The surface that this antibody Fv covers on succinate dehydrogenase assembly factor 2, from Teredinibacter turnerae, is built from helices and neighbouring loops, with charged side chains scattered among hydrophobic ones. All structures and changes in binding described here come from computation, and none has been confirmed by measurement.

Target sequence: MDINRLRWASRRGMLELDLVLLPFLENHFHSLNAEDQRFFETLLECEDQDLFNWFLRKNLPDDENLRRIVTIILSHTGLQDGR

Starting design: VH: QVQLVQSGAEVKKPGSSVKVSCKASGYTISFYLTHWVRQAPGQGLEWIGYIFLALGTTEYNQKFKDKATITADESTNTAYMELSSLRSEDTAVYYCARFGYNRAYWGQGTLVTVSS VL: DIQMTQSPSTLSASVGDRVTITCSASSSVDMVHWYQQKPGKAPKLLIYTTDKLESGVPARFSGSGSGTEFTLTISSLQPDDFATYYCHQYGESSSTFGQGTKVEVK

Backbone model:
Amino acid sequence: MDINRLRWASRRGMLELDLVLLPFLENHFHSLNAEDQRFFETLLECEDQDLFNWFLRKNLPDDENLRRIVTIILSHTGLQDGR
Amino acid sequence: QVQLVQSGAEVKKPGSSVKVSCKASGYTISFYLTHWVRQAPGQGLEWIGYIFLALGTTEYNQKFKDKATITADESTNTAYMELSSLRSEDTAVYYCARFGYNRAYWGQGTLVTVSS
Amino acid sequence: DIQMTQSPSTLSASVGDRVTITCSASSSVDMVHWYQQKPGKAPKLLIYTTDKLESGVPARFSGSGSGTEFTLTISSLQPDDFATYYCHQYGESSSTFGQGTKVEVK
Repeated sequence: MDINRLRWASRRGMLELDLVLLPFLENHFHSLNAEDQRFFETLLECEDQDLFNWFLRKNLPDDENLRRIVTIILSHTGLQDGR
Repeated sequence: QVQLVQSGAEVKKPGSSVKVSCKASGYTISFYLTHWVRQAPGQGLEWIGYIFLALGTTEYNQKFKDKATITADESTNTAYMELSSLRSEDTAVYYCARFGYNRAYWGQGTLVTVSS
Repeated sequence: DIQMTQSPSTLSASVGDRVTITCSASSSVDMVHWYQQKPGKAPKLLIYTTDKLESGVPARFSGSGSGTEFTLTISSLQPDDFATYYCHQYGESSSTFGQGTKVEVK
């Protein structure tokens, strides 16, 4: 996958999401296995409102594959617990 | 309705400090960045910094790093900006704001006047 | 730090004129937002992400650009459009407004 395309898709125009997605892309994406990298690419096709709910409100997605990649991203971010 | 309501105008002497409040309603302040922007009389808009409680982070314009302190209180849904060591050139209207994908919400502004 | 420079600083125009305001960034930015401000009021968002109209903004406003050069266009100036306009870029560690362009009655 082209890293420049991933950066473009990760930049949502909503800074709250950019602050979650861009650091993960830069620091952790390349350490994912191929299947989880594909889940990340699929995640970037989702609507900003869904991403916001999953990451900031921590309302995990029902889809098993999206839930997996969202959980991985949350484990690498500085998002505050118990908020 | 999303709304940001700021504390009232302040008149301060040089060397003192001021704390401006920004109460959010219609949303939870912790989930969004709260920005602070100033506008000196007859001048343009100047970004001061933001707080993002979800990540526990603050960022500042380097110009204001030693001047401004941005905090927030989740329990009252209120952001604050404190300005220290006030000088006459700090006289301005100070705005809090939330910048969104397709929306921007601004407080009504707080005039801080610094004069002896 | 990214600097945003608007041109012109002041623009005299008549109702019905086509108005173009430019914003130049000191280095490449992904997108620019445009604000309108009237005296005594907070800024009002017009254009987000370079070319998209905020809800309720008249279709005579449009934005374009990429890289370091961005424009705001008012296709047919109306009396309500006499105001100061700011371009704005922001990212994770910086936020910069242009110095403003005042559009005033000719």

Numbering runs sequentially along each chain, and binder residues are marked heavy or light. Each round adds mutations to the template, the best design so far, and is judged against it.

Round 1 introduces heavy Y50F with light Y90W, and the prediction is worse than for the template. Without its hydroxyl, heavy 50 rests more fully on target L15 and L19. The tryptophan at light 90, in CDR-L3, keeps a backbone hydrogen bond to target R11 but gives up packing on L15. Light M31 also leaves target G13, and light E92 leaves L19. The light-chain losses seem to outweigh the heavy-chain gain, and the template stands.

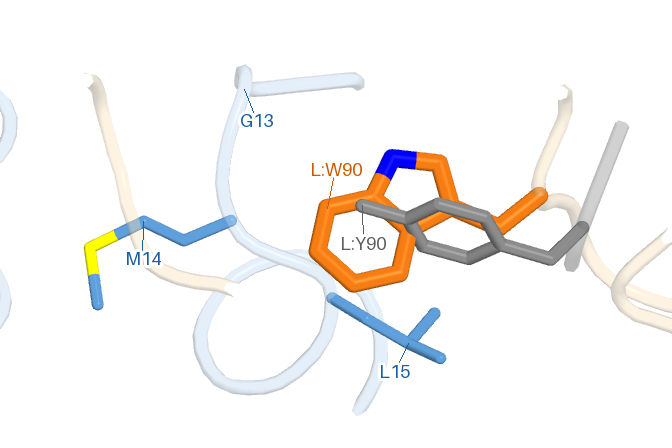
Light Y90W beside target G13, M14 and L15, with the old side chain gray, the new one orange and target residues blue. Only one of the repeated predictions is pictured each time, with dashes for its possible hydrogen bonds; the text follows the consensus of the predictions, so the two can differ.

In round 2, the heavy Y32S/H35I variant is predicted to bind far less strongly. In the template, the ring of heavy Y32 in CDR-H1 lies against target M14, E16 and F52, while heavy H35 only grazes L15. Serine is too small to cover the same surface, a plausible cost. The variant cannot be placed reliably on the target, however, so its contacts are unknown.

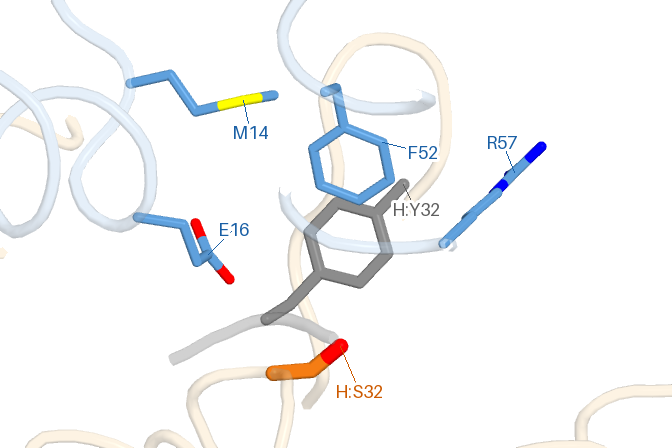
Heavy Y32S with target M14, E16, F52 and R57.

Under heavy L33K/F52Y, in round 3, the interface is expected to become much weaker. Heavy L33 packs against target L15, E16 and L19 and forms a backbone hydrogen bond with E16. Heavy F52, in CDR-H2, meets target E16, L19 and L56. No dependable model of the complex emerges. Although E16 might seem to invite a lysine, both mutations bring polar groups among leucines, where shedding water is likely to be costly.

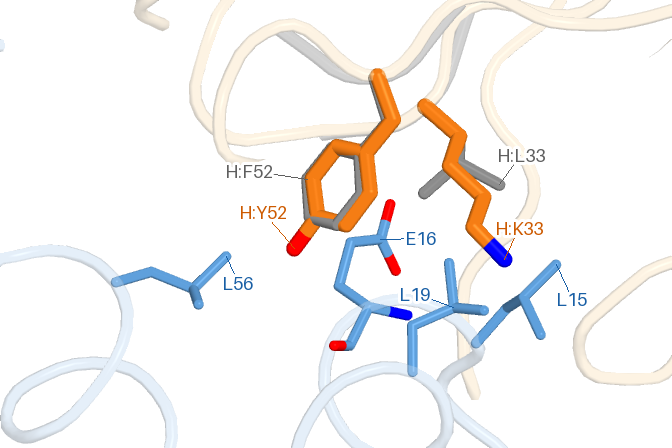
Heavy L33K/F52Y, laid onto the template's pose, with target L15, E16, L19 and L56.

Round 4 combines heavy L53F/L55F with light G91D, and the computed result is far worse. Of the original residues, only heavy L55 makes substantial contact, with target L19, G78 and L79. Heavy L53 has no steady partner, and light G91 brushes R11 and L15. The variant's position on the target is unresolved, so crowding by the new rings and a charge near target L15 remain only possible causes.

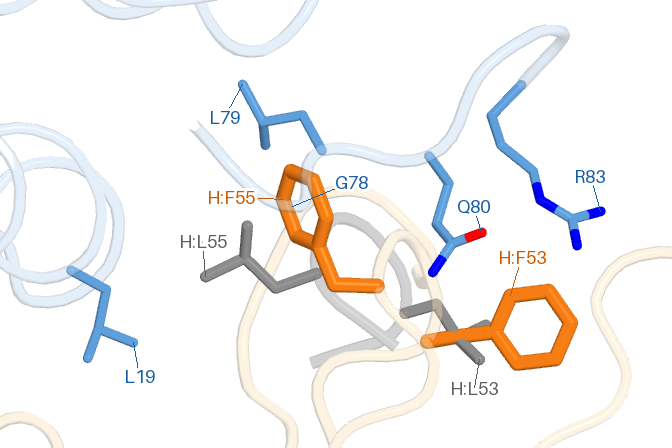
Heavy L53F/L55F, laid onto the template's pose, with target L19, G78, L79, Q80 and R83.

The round 5 variant, heavy L33R with light G91T, is predicted to bind much more weakly and finds no convincing orientation. Like lysine, arginine puts a long, charged side chain where heavy L33 meets target L15, E16 and L19. The repeat suggests that this site disfavors positive charge, although the branched threonine replacing light G91 may contribute.

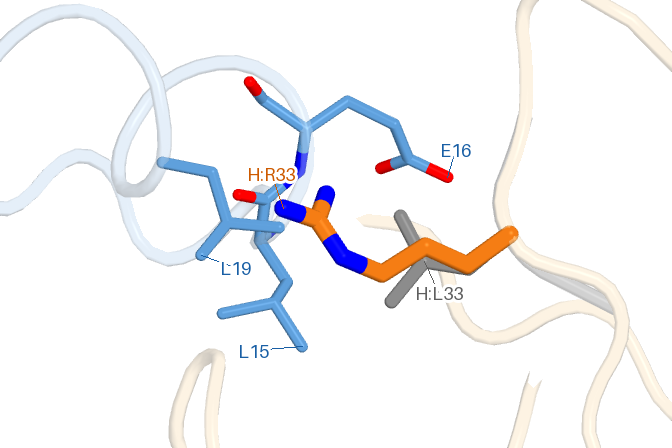
Heavy L33R, laid onto the template's pose, with target L15, E16 and L19.

Under heavy F31L/G100N, in round 6, the modelled interface becomes stronger. The phenylalanine at heavy 31 in CDR-H1 leans on target R57 alone, whereas leucine also reaches target F52 and L56, perhaps because it fits that hydrophobic corner better than a flat ring. In CDR-H3, heavy N100 lightly touches target M14 and E16, where glycine made no lasting contact. Light M31 loses its packing on G13. Both mutations enter the template.

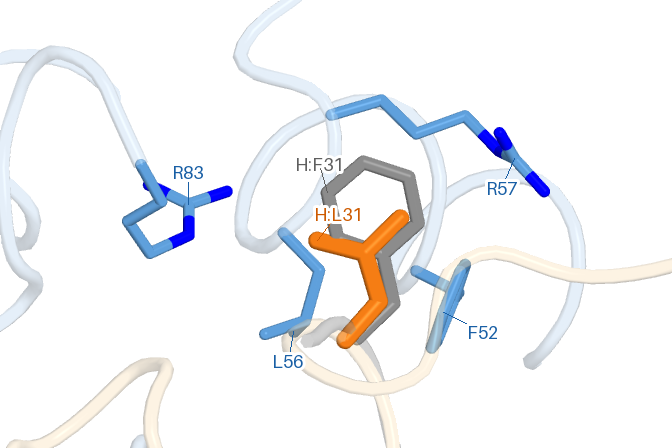
Heavy F31L with target F52, L56, R57 and R83.

Round 7 pairs heavy L33H with light Y90V, for a prediction far below the new template. Both original residues pack on target L15, so the pair alters two of its partners at once, replacing one with a polar ring and shortening the other. That could undermine the hydrophobic contact, but the model is too uncertain to show it.

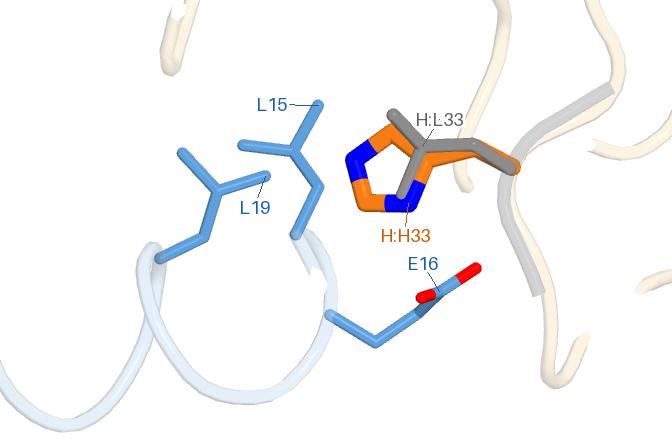
Heavy L33H, laid onto the template's pose, with target L15, E16 and L19.

In round 8, the heavy L31F/L53H variant is expected to bind far less strongly. The restored phenylalanine contacts target L56 and R57 but not target F52, and histidine at heavy 53 loses the leucine's glancing contact with R83. This agrees with a preference for leucine at heavy 31, though such small contact changes do not fully explain so large a drop.

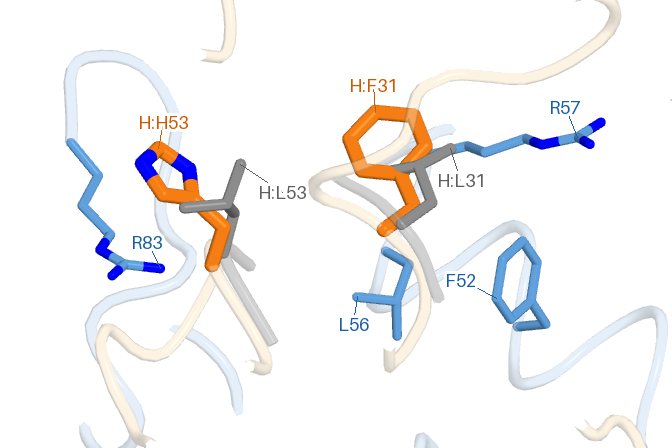
Heavy L31F/L53H with target F52, L56, R57 and R83.

Under heavy L33V with light E92I, in round 9, the interface is predicted to strengthen. Valine keeps the packing on target L15 and E16 and the backbone hydrogen bond to E16, but no longer reaches L19. In CDR-L3, light 92 trades the salt bridge it makes with target R11 in this template for packing on L15, D18 and L19. Heavy Y50 settles onto L15 and L19 and light M31 regains G13, while heavy Y32 loses M14. Fuller nonpolar cover of the two target leucines probably repays the lost charge pair. This variant becomes the template.

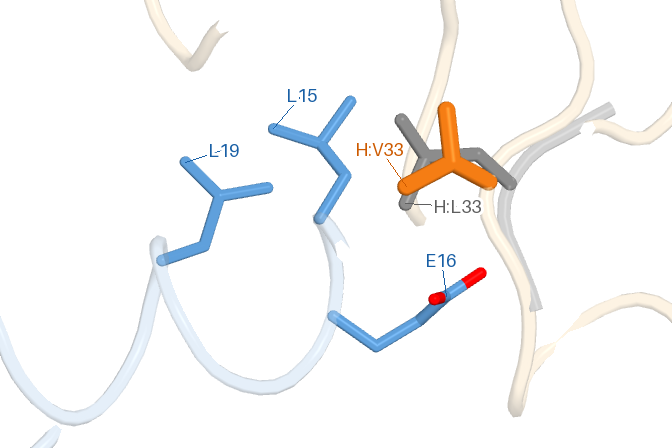
Heavy L33V with target L15, E16 and L19.

Round 10 joins heavy Y32S to light I92L, and the computed outcome is worse. Serine barely reaches target E16, where tyrosine packed on both E16 and target F52. Leucine at light 92 keeps D18 and L19 but exchanges L15 for L22. A backbone hydrogen bond between heavy A54 and target Q80 also disappears. As in round 2, removal of the heavy 32 ring is a likely cost, though it is not tested alone.

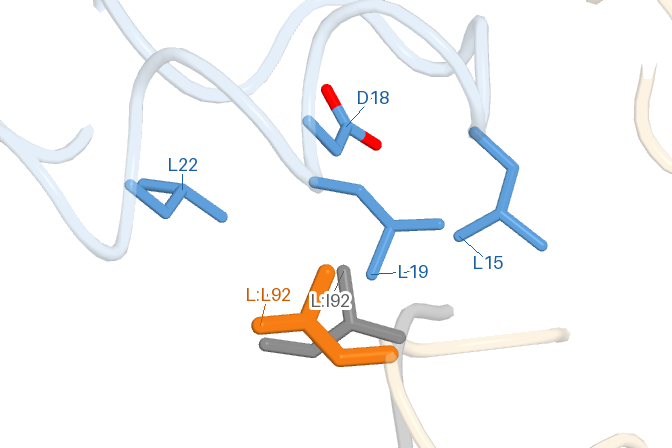
Light I92L with target L15, D18, L19 and L22.

The heavy F52W/A54V variant of round 11 is predicted to bind much less strongly. In the template, heavy F52 sits against target E16, L19 and L56, and heavy A54 bonds to Q80 backbone to backbone. Both CDR-H2 mutations add bulk, which may keep the loop from seating, but no trustworthy arrangement of the complex is available to confirm this.

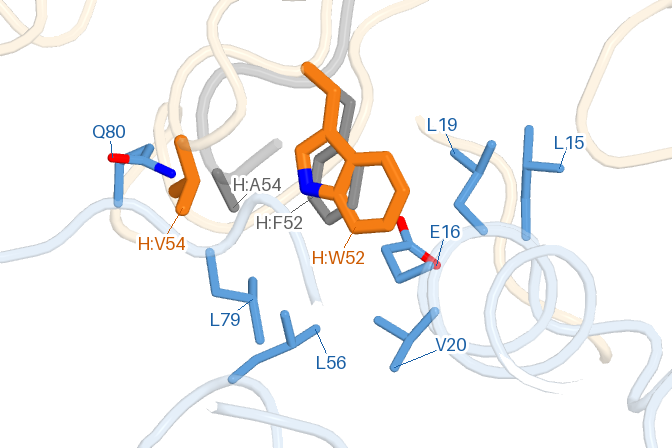
Heavy F52W/A54V, laid onto the template's pose, with target L15, E16, L19, V20, L56, L79 and Q80.

Under heavy A54Y with light Y90H, in round 12, the modelled interface becomes far weaker. In place of the backbone bond to target Q80, the new tyrosine hydrogen-bonds to the backbone of F55 and packs on L56 and L79. Histidine at light 90 only skims target G13 and L15, losing both the packing on L15 and the backbone bond to R11. New contacts at one site evidently need not compensate for those surrendered.

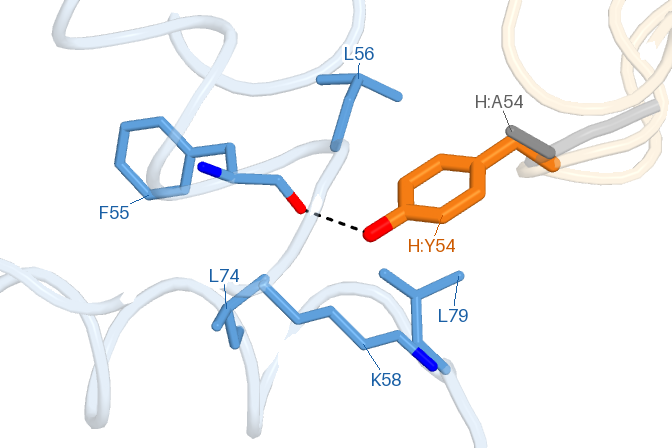
Heavy A54Y with target F55, L56, K58, L74 and L79.

Round 13 combines heavy F52L/L55K with light Y90M, and the prediction is far worse, with no well-defined binding geometry. Two aromatic rings are removed, one lying against target E16, L19 and L56, the other against L15. A charge also replaces the leucine that touches target L19 and L79. Any of the three could disrupt the hydrophobic packing.

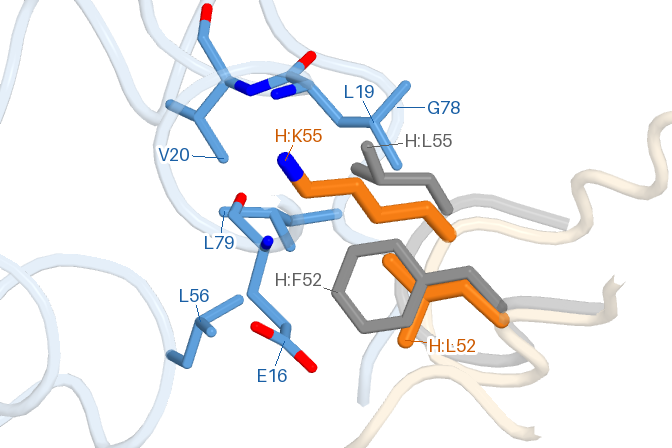
Heavy F52L/L55K, laid onto the template's pose, with target E16, L19, V20, L56, G78 and L79.

The round 14 variant, heavy F99L with light M31D/G91N, is expected to bind more strongly. In CDR-L1, light 31 exchanges packing on target G13 for a salt bridge with R11, and neighbouring light D30 gains packing on the same arginine. Heavy N100 now hydrogen-bonds to target E16. Heavy 99 has no steady target contact before or after, and light 91 still only grazes L15. Lost are the backbone bonds from heavy A54 to Q80 and from light Y90 to R11, along with light I92's contact with L15. Charge pairing at R11 is the most visible explanation, but it is not isolated, and all three mutations pass into the template.

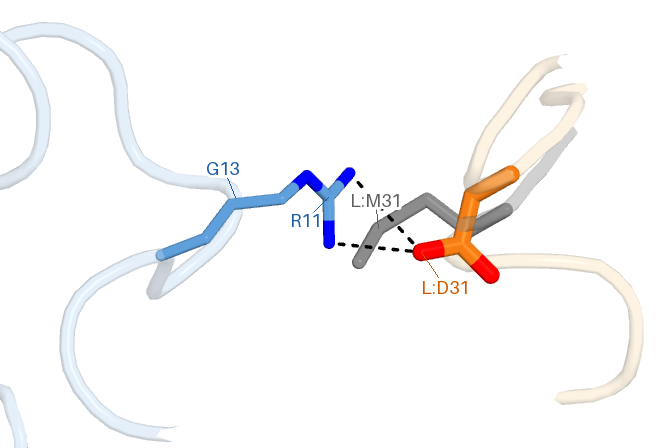
Light M31D with target R11 and G13.

Under heavy L31D/F52H, in round 15, the interface is predicted to weaken greatly. Aspartate makes only faint contact with target E16, F52, L56 and R57, and forms no salt bridge with R57, where leucine packed on L56 and R57. Histidine at heavy 52 retains E16 but loses L19 and L56. The binder shifts, and heavy Y50 leaves L19. Polar side chains appear to be poor partners for these target leucines.

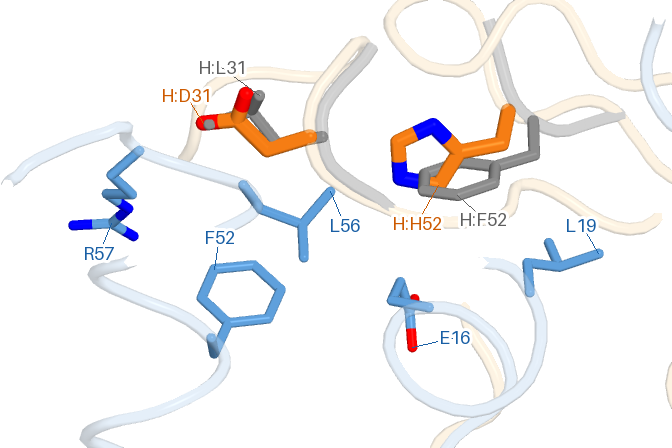
Heavy L31D/F52H with target E16, L19, F52, L56 and R57.

Round 16 introduces light Y90I/I92T, with a computed result worse than the template's. Isoleucine at light 90 still packs on target L15 but cannot make the hydrogen bond that tyrosine offers to the backbone of G13. Threonine at light 92 keeps D18 and L19, though with less nonpolar surface. Either change could account for the decline, and neither is retained.

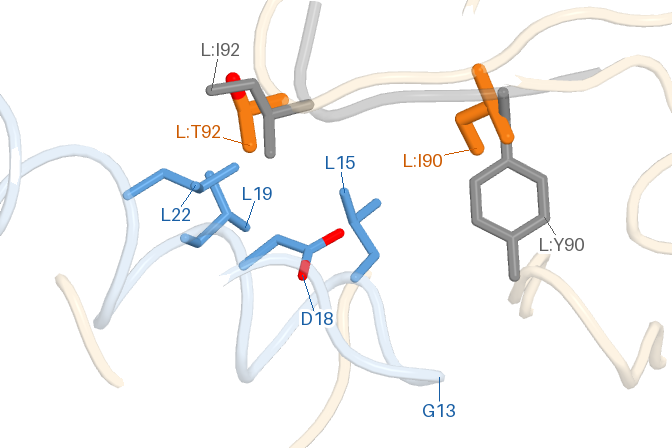
Light Y90I/I92T with target G13, L15, D18, L19 and L22.

The best design overall is the round 14 variant, which carries heavy F31L/L33V/F99L/G100N and light M31D/G91N/E92I. Its interface is modelled with confidence, and it is predicted to bind far better than the starting design.

Final design: VH: QVQLVQSGAEVKKPGSSVKVSCKASGYTISLYVTHWVRQAPGQGLEWIGYIFLALGTTEYNQKFKDKATITADESTNTAYMELSSLRSEDTAVYYCARLNYNRAYWGQGTLVTVSS VL: DIQMTQSPSTLSASVGDRVTITCSASSSVDDVHWYQQKPGKAPKLLIYTTDKLESGVPARFSGSGSGTEFTLTISSLQPDDFATYYCHQYNISSSTFGQGTKVEVK

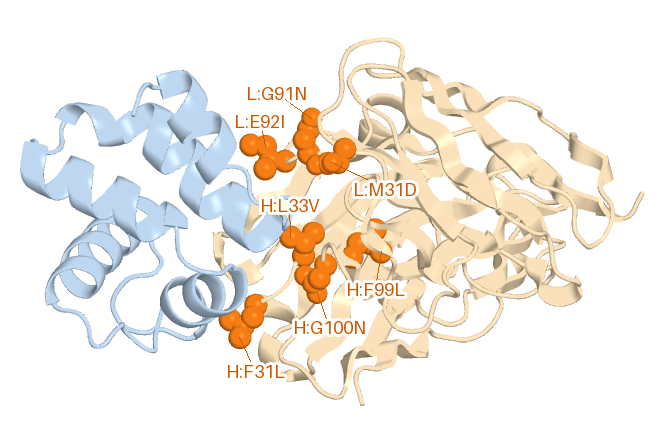
The final complex, with the target pale blue, the binder pale orange and side chains that differ from the start as orange spheres.

Since mutations always arrive in groups, the preferences at single positions are inferences. The predictions favor close hydrophobic cover of target L15, L19 and L56. This comes from leucine at heavy 31, a compact aliphatic residue such as valine at heavy 33, tyrosine at heavy 50, phenylalanine at heavy 52, leucine at heavy 55 and isoleucine at light 92. They also favor tyrosines that both pack and hydrogen-bond. Heavy Y32 lies on target M14, E16 and F52 and bonds to R57, while light Y90 lies on L15 and bonds to the backbone of G13. Heavy Y101, never varied, adds cover over G13 and M14.

Among the polar contacts, the predictions favor aspartates at light 30 and 31 for target R11, and asparagine at heavy 100 together with the backbone bond at heavy 33 for target E16. They disfavor charged or polar side chains at heavy 31, 33 and 55, even with an opposite target charge nearby, as well as added bulk at heavy 54. Every variant that replaces heavy Y32, heavy F52 or light Y90 is predicted to bind less well than its template, so these three rings are best left in place.